# Designing a minibinder against a C-type lectin

The target is C-type lectin domain family 4 member F-like, from Mauremys reevesii.

Target sequence: MLKAQLGNVSAAYGEIQIRLDNISAAYGEIQIRLDNVSAARAAVQGRCSDVLTKLSRGWKFYSGNLYYFSHERKSWDEAERFCVSQDSHLTSVSSQAEQDFLSSDTKDQNHWIGLTDRETEGSWRWVDGTEYRADTSRGFWAENQPDNWDQGIGGREDCVHIHSINRNLWNDANCALPSRWICKQAHGPAGL

Starting binder sequence: MEIIKFEHEIIADGDTYDVVGEREGDVIRIESENESTGEESEIDVNLTKGILRLIPENGPDIDVRFSKDHIEVPDPDDDFAWSILDLVMFYSR

Predicted structure:
């Protein structure tokens, strides 16, 4: 009788030990998941804080993106470097609605956009990586543009600005000329 | 020789300017008037010599030299000067 009771207690103790090990492992998994959720929450809060900060600094929100219309003038390269320092790029244009929005805020001054063919002449690309579609972009170019004029003042024209005297349509211009510019930050989290 | 005439309204530095000009050959002549003040300026461009001369109503003439590879740039804060340079570049083609 006493040996049988010791055997039952020993078996019960062994089962409790297995359950404790299983609970400890499950607790470890829950801790990892809590850490992942906390990190994801902190990332979302950081993005919201950045948006609010940029709005307070005069950035404009339109259709899920933040835009900055400069009051200063820089070369195309200097303007892109500024935009990159703000976690953005010189703006792309993907629709007539976006073009109309950009046009409404230029204050009748030329503004650099993120379109260039410096890498390969005649091959236009958006610096932000947006695909350039010549068929949908035709209506945004000013009449007879792009022309890549290299005989006049300022030399070759490999960069694109919104050209105020051409109804804010696109014109290619010398990348070294100082101009106002527009940055665009696409507020679409990766994987969302 | 063909004469190209143009008119523009320029908004710069909070003011509106009425700009009238013409190109004949290698010469561009521009007259501007600030709508708010009535102040007038003349701009004479010689494309062969590569010189733009701004003749303000008050103050000294300002010469800007340019060539295919070089342009003296205006004050970064002078929107009117930049708008005029843009007009000259556009009509110099």
């Amino acid at each position: 009788m006493l040996k049988a009771q010791l055997g039952n207690v020993s078996a019960a103790y062994g089962e409790i030990q297995i359950r404790l090990d299983n609970i400890s492992a499950a607790y470890g998994e829950i801790q990892i998941r809590l850490d992942n959720v906390s990190a994801a929450r902190a990332a979302v809060q950081g993005r919201c804080s950045d948006v609010l900060t940029k709005l307070s600094r005069g950035w404009k929100f339109y259709s899920g993106n933040l835009y900055y219309f400069s009051h200063e003038r820089k070369s195309w390269d200097e303007a892109e470097r500024f935009c990159v320092s703000q976690d953005s790029h010189l703006t792309s244009v993907s629709s007539q609605a976006e073009q109309d929005f950009l046009s409404s805020d230029t204050k009748d001054q030329n503004h650099w956009i993120g379109l260039t063919d410096r890498e390969t002449e005649g091959s236009w690309r958006w610096v932000d990586g947006t695909e350039y579609r010549a068929d949908t972009s035709r209506g945004f170019w000013a009449e007879n543009q792009p022309d890549n004029w290299d005989q006049g003042i300022g030399g070759r024209e490999d960069c694109v600005h919104i050209h105020s005297i051409n109804r804010n349509l696109w014109n290619d211009a010398n990348c070294a000329l100082p101009s106002r510019w527009i940055c665009k930050q696409a507020h679409g989290p990766a994987g969302l | 020789m063909e004469i190209i005439k143009f008119e523009h309204e320029i908004i710069a530095d909070g003011d509106t300017y009425d700009v009238v000009g013409e190109r004949e050959g290698d010469v561009i002549r521009i007259e501007s008037e600030n709508e708010s003040t009535g102040e007038e300026s003349e701009i004479d461009v010689n494309l062969t010599k590569g010189i733009l001369r701004l003749i303000p109503e008050n103050g000294p003439d300002i010469d800007v030299r340019f060539s295919k590879d070089h342009i003296e740039v205006p004050d970064p804060d002078d929107d009117f000067a930049w708008s005029i340079l843009d007009l000259v570049m556009f009509y110099s083609r």

All structures here are computed models of the binder with its target, and all outcomes are predictions drawn from them, not measurements.

## 1. A12H, F66L, L87G

What do the mutations A12H, F66L and L87G do to the starting binder?

Predicted binding is far weaker, and the binder has no reliable placement. Its F66, on strand 6, originally rests against target I153, and its helix residue L87 against target I165, while A12 only grazes target Q109. Glycine removes a hydrophobic side chain and tends to loosen helices, making it a plausible but unproven cause. The starting design remains the current lead.

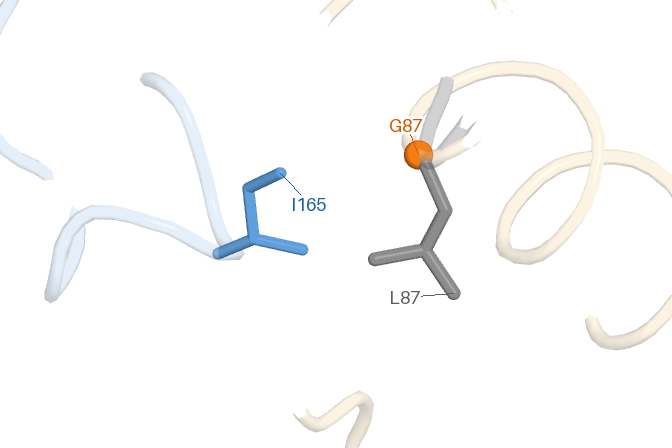
Binder mutation L87G beside target I165, with the old side chain in gray, the new in orange and the target in blue. Throughout, dashed lines are the polar contacts of just the one model drawn; the discussion ignores those that don't recur across predictions.

## 2. W82T, D86N, R93M

How does the binder fare with W82T, D86N and R93M?

It comes out far behind in the prediction, with no dependable pose. In the current lead, W82 lies against target R73 and P178, D86 hydrogen-bonds to target N110 and H163, and R93 forms salt bridges with target D147 and E157. Losing a large ring and two charges together probably removes too much support.

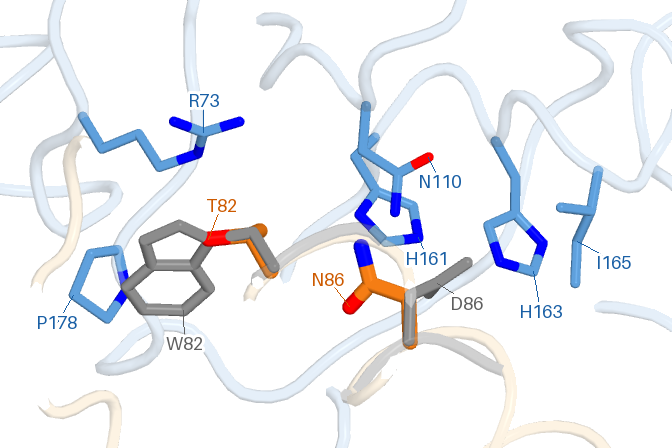
D86N and W82T overlaid on the earlier pose, near target R73, N110, H163 and P178.

## 3. H8Y, F90W

What follows from H8Y and F90W?

The modelled interaction gets much stronger, and this design becomes the current lead. On binder strand 1, H8 hardly reaches target I165, whereas Y8 packs against it. In the helix, W90 keeps the target partners of F90: H163, I165 and N166. Larger aromatic rings may cover this patch more fully, though neither mutation can be credited alone.

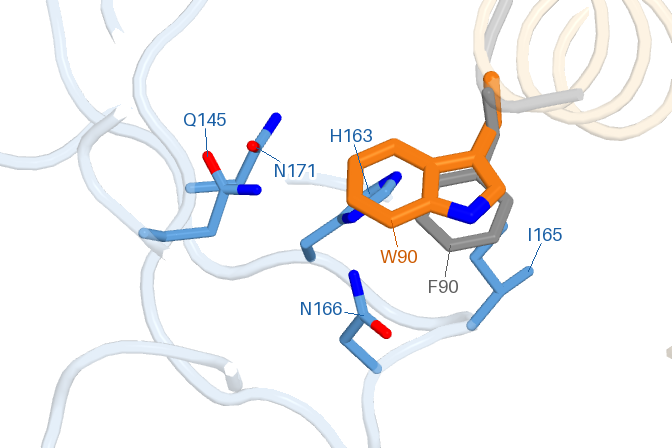
F90W with target H163, I165 and N166.

## 4. Y8L, D86P, M89F

Where do Y8L, D86P and M89F leave the design?

It falls far behind the current lead in the prediction and cannot be placed with confidence. The mutations replace the binder's ring against target I165, its hydrogen-bond partner for target N110 and H163, and its methionine against target I153 and L177. Proline lacks a backbone NH, so it may also distort the binding helix.

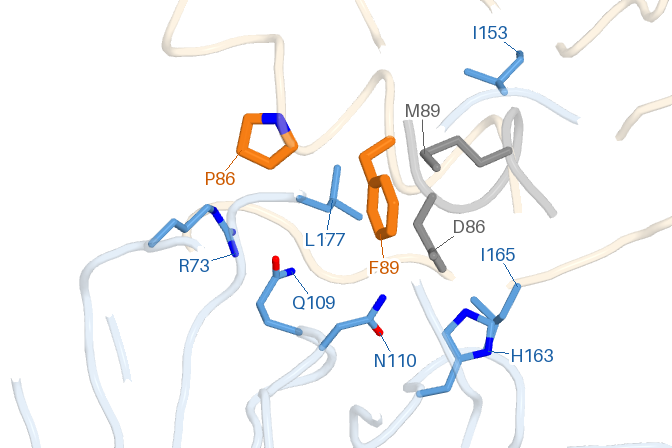
M89F and D86P overlaid on the earlier pose, near target N110, I153, H163 and L177.

## 5. Y8H, I11K, R93I

What is the effect of Y8H, I11K and R93I?

Predicted binding is weaker. Back as histidine, binder position 8 loses its hold on target I165. K11 still lies against target D108 but lacks the backbone hydrogen bond that I11 makes. At the binder's C-terminus, I93 gives up the salt bridges to target D147 and E157 and the packing against W149. Any of these losses could contribute.

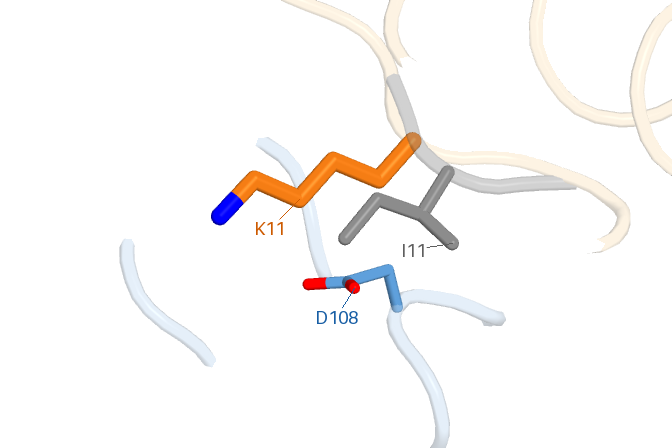
I11K next to target D108.

## 6. T48E, L54I, K68A

How do T48E, L54I and K68A change the prediction?

This design comes out ahead and becomes the current lead. Binder positions 48 and 54 have no lasting target contact before or after. In a binder loop, K68 touches target D150, Q151 and G154, whereas A68 makes a backbone hydrogen bond with target I153.

Elsewhere, binder Y8 gains a hydrogen bond to the backbone of target S164 and binder D86 gains packing against target I165, while I11 loses its bond to target D108 and I71 leaves target I153. The interface may settle more favorably, but the contacts single out no mutation.

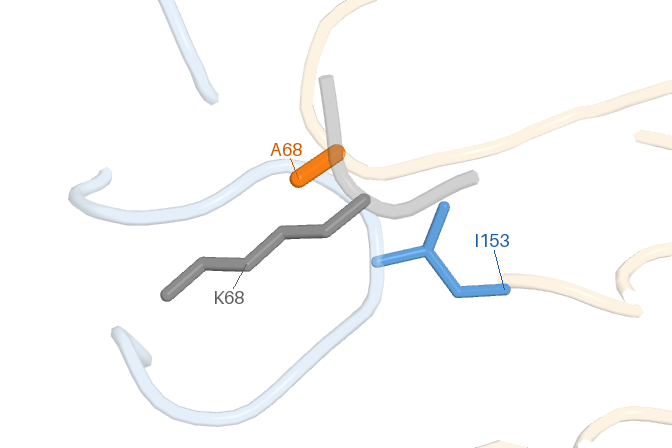
K68A near target I153, with the earlier binder overlaid on the variant's pose.

## 7. Y8L, L47Q, S83L

What happens with Y8L, L47Q and S83L?

The modelled interaction gets weaker. L8 still packs against target I165 but has no hydroxyl to bond with the backbone of target S164 and I165. L83 likewise trades a hydrogen bond to target Q109 for glancing contacts, and Q47 loses a faint touch on target I153. Hydrophobic bulk seems a poor substitute for the two hydroxyl groups.

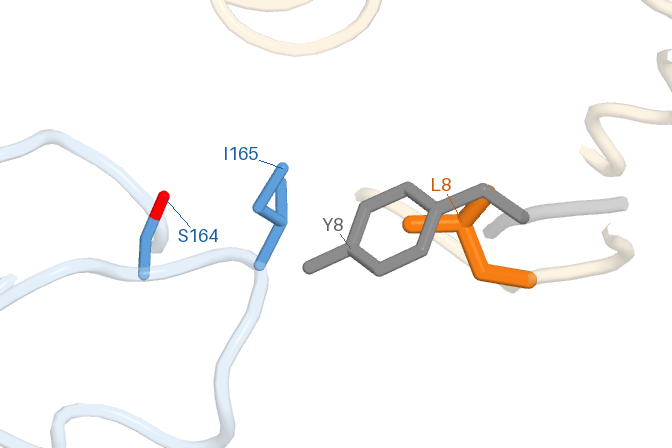
Y8L beside target S164 and I165.

## 8. D86V, M89Q, R93I

How does a design with D86V, M89Q and R93I compare?

Its predicted binding is much weaker, and no convincing complex emerges. Valine cannot reproduce the hydrogen bonds from D86 to target N110 and H163, nor can isoleucine pair with target D147 and E157 as R93 does. Glutamine puts a polar amide where M89 meets target L177. All three look like chemical mismatches.

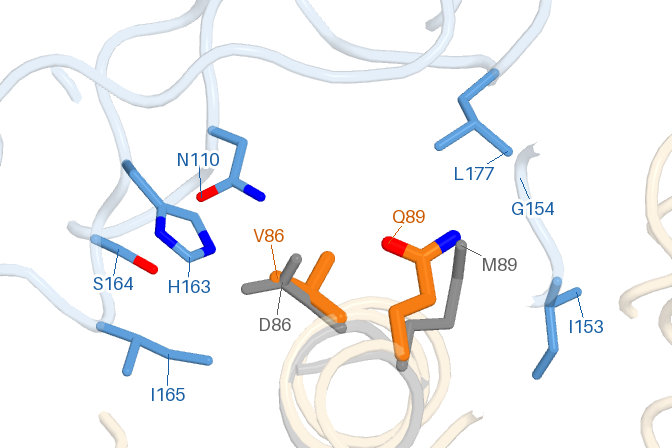
D86V and M89Q overlaid on the earlier pose, near target N110, H163 and L177.

## 9. F66M, L87K, R93Y

Which way do F66M, L87K and R93Y move the prediction?

The design comes out far behind, with its position on the target uncertain. In the current lead, F66 and L87 cover target I153 and I165, and a charged lysine probably suits that hydrophobic surface poorly. Tyrosine might lie against target W149 as R93 does, but it has no positive charge for target D147 and E157.

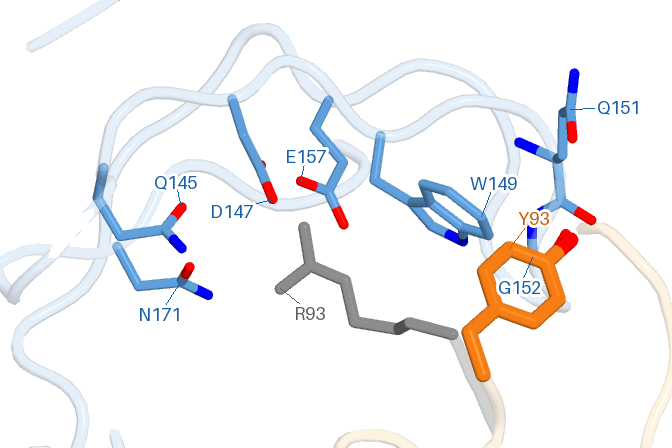
R93Y overlaid on the earlier pose, near target D147, W149 and E157.

## 10. L47M, F66Y, D86V

What comes of L47M, F66Y and D86V?

The modelled interaction gets far weaker, leaving no trustworthy pose. Binder L47 brushes target I153 and F66 packs against it, and both receive fairly conservative replacements. Suspicion therefore falls on D86V, which removes the carboxylate that bonds to target N110 and H163, although it is not tested alone.

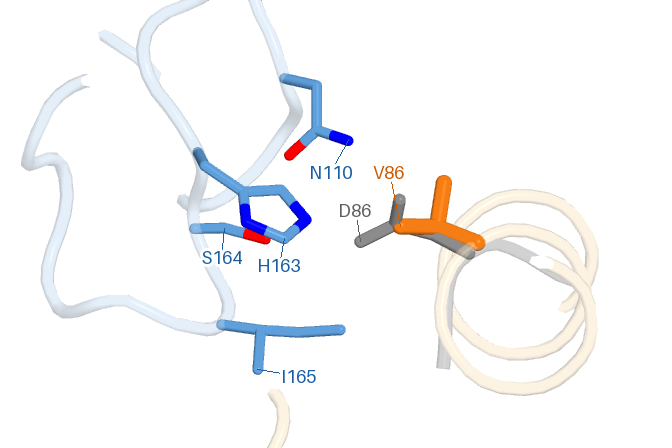
D86V overlaid on the earlier pose, near target N110, H163 and I165.

## 11. L47A, F66G, D86Y

How does the binder respond to L47A, F66G and D86Y?

Predicted binding is far weaker, and the binder shifts on the target. The small A47 and G66 no longer reach target I153. Y86 packs against target N110 and L177 and bonds to the backbone of P178, but the aspartate's hydrogen bonds are gone. Binder Y8, I11 and W90 also lose contacts, with target S164, D108 and I165 respectively. The new contacts apparently cannot repay those displaced.

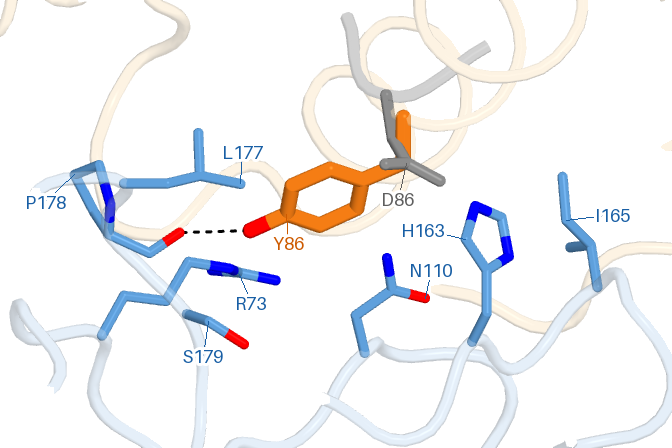
D86Y among target N110, H163, L177 and P178.

## 12. D79P, S83Y

What do D79P and S83Y do in the binder's helix?

They put the design far behind in the prediction, without a credible pose. D79 normally forms salt bridges with target R73 and R180, and S83 hydrogen-bonds to target Q109. Proline erases the negative charge, and tyrosine may be too large for the space that serine occupies.

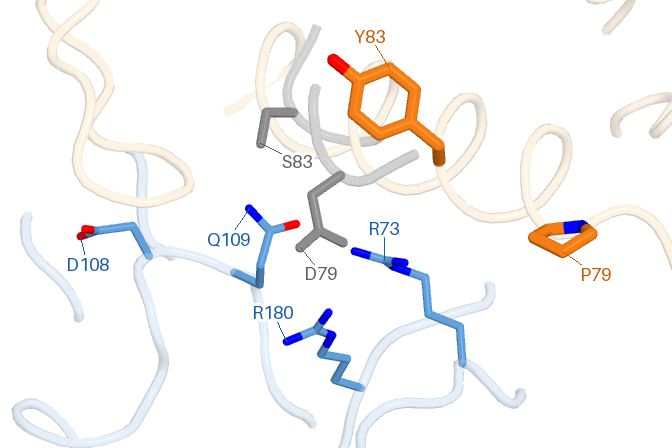
D79P and S83Y overlaid on the earlier pose, near target R73, Q109 and R180.

## 13. S83R, D86A, L87V

What is predicted for S83R, D86A and L87V?

The modelled interaction gets much weaker, and the binder's placement is unresolved. In the current lead these helix residues form a strip, with S83 bonding to target Q109, D86 bonding to target N110 and H163, and L87 touching target I165. Arginine may crowd the strip, while alanine cannot make those bonds and valine has less reach.

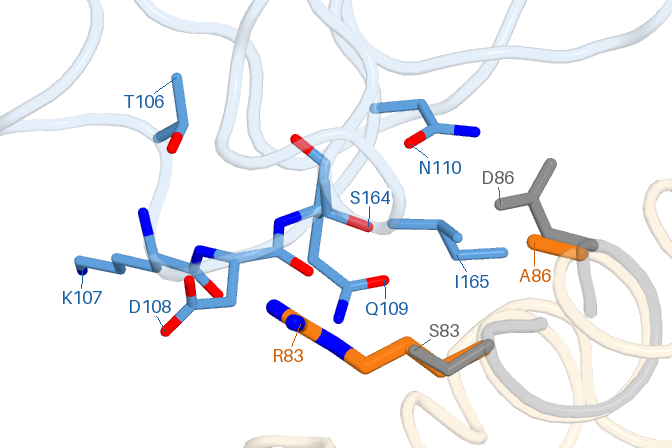
D86A and S83R overlaid on the earlier pose, near target Q109, N110 and I165.

## 14. A68Y, I71L, R93M

Where does a design with A68Y, I71L and R93M stand?

It comes out far behind in the prediction. Y68 loses the backbone bond to target I153, and L71 only skims target L177, where I71 packs. M93 stays against target W149 but forfeits the salt bridges to D147 and E157. Since design 5 loses those bridges at a smaller cost, the mutations at 68 and 71 may share the blame.

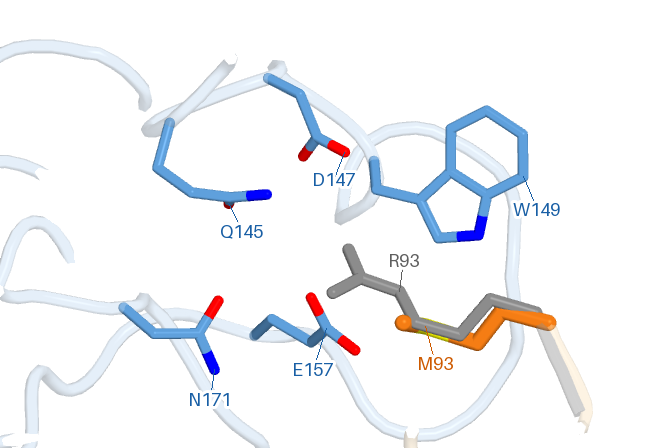
R93M with target D147, W149 and E157.

## 15. M89Y, W90E

How do M89Y and W90E play out?

Predicted binding is weaker. Y89 preserves the packing against target L177, but E90 makes only marginal contact with target H163 and N171, where W90 covers H163, I165 and N166. Binder R93 also loses its salt bridge to target E157, and Y8 its bond to target S164. The missing tryptophan ring is the likelier cause.

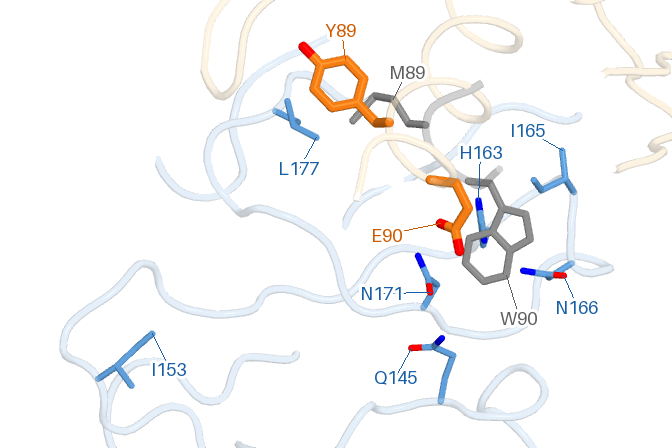
W90E and M89Y with target H163, I165, N166 and L177.

## 16. I11N, P76E, M89P

What results from I11N, P76E and M89P?

The modelled interaction gets far weaker, with no well-defined complex. In the current lead, I11 rests against target D108, the backbone of P76 bonds to target R73, and M89 meets target L177. Taking proline out of a loop and putting one into the helix may disturb the backbone that presents these contacts.

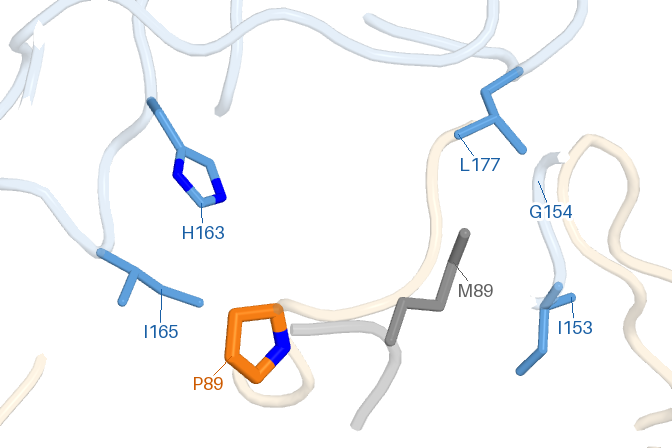
M89P overlaid on the earlier pose, near target I153 and L177.

## 17. I11R, D79W, D86T

How do I11R, D79W and D86T affect the design?

Predicted binding is much weaker, and no pose is secure. Arginine could in principle pair with target D108, but the helix loses both D79, which faces target R73 and R180, and D86, which bonds to target N110 and H163. Neutral replacements probably cannot satisfy these polar sites.

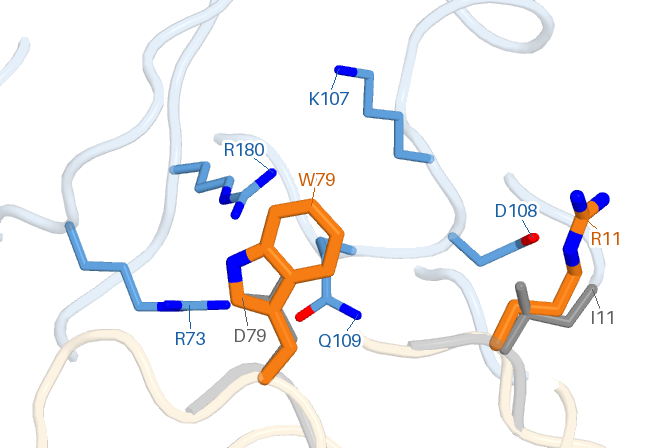
D79W and I11R overlaid on the earlier pose, near target R73, D108 and R180.

## 18. E35K, I71V, V73M

What difference do E35K, I71V and V73M make?

The design comes out ahead in the prediction and becomes the current lead. On binder strand 7, V71 packs against target P178, where I71 meets L177. Loop positions 35 and 73 have no persistent target contact in either design. These contacts do not clearly explain the gain.

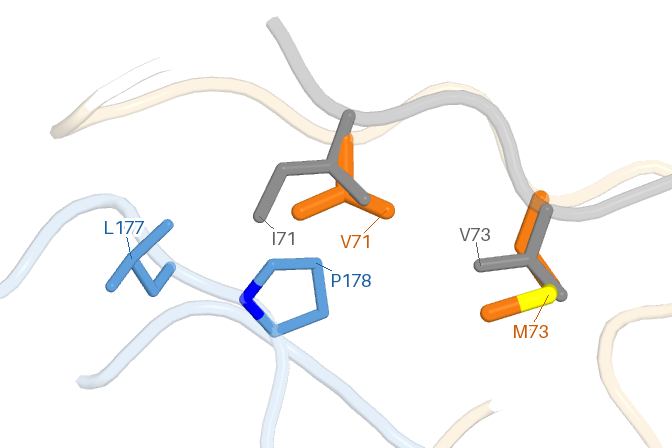
I71V and V73M with target L177 and P178.

## What this target wants from a binder

Design 18 is the best overall, with a confidently modelled interface and far stronger predicted binding than the start. It carries H8Y, E35K, T48E, L54I, K68A, I71V, V73M and F90W.

Final binder sequence: MEIIKFEYEIIADGDTYDVVGEREGDVIRIESENKSTGEESEIDVNLEKGILRIIPENGPDIDVRFSADHVEMPDPDDDFAWSILDLVMWYSR

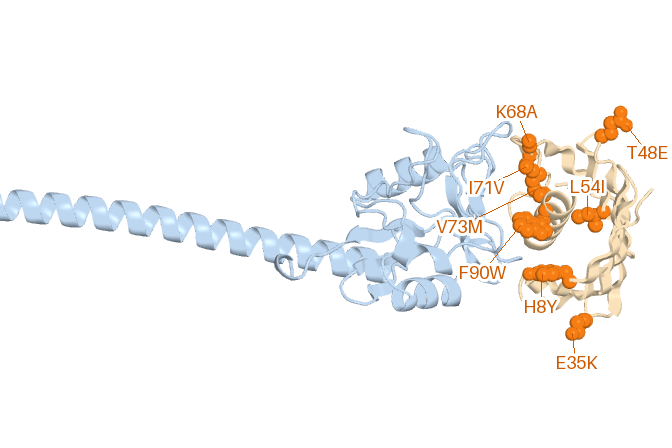
The final complex, with the target in pale blue, the binder in pale orange and side chains that differ from the start as orange spheres.

The predictions favor a binder helix that combines polar anchors with hydrophobic cover. Its anchors are an acidic D79 for target R73 and R180, a small hydroxyl-bearing S83 for target Q109, and D86 for target N110 and H163. Its cover comes from W82 against target R73 and P178, L87 against target I165, M89 against target L177, and a broad W90 ring across target H163, I165 and N166.

Outside the helix, they favor tyrosine at binder position 8, which both packs against target I165 and bonds to the nearby backbone, and a positive R93 for target E157. Binder I11 and V71 add packing against target D108 and P178, and the backbone of P76 bonds to target R73.

They disfavor prolines in the helix, bulk at position 83, a smaller or charged residue at 87 or 90, and loss of charge at 79, 86 or 93. Every design that replaces binder D86 or F66 falls far behind in the prediction. Because the mutations always come in groups, each preference at a single position remains an inference.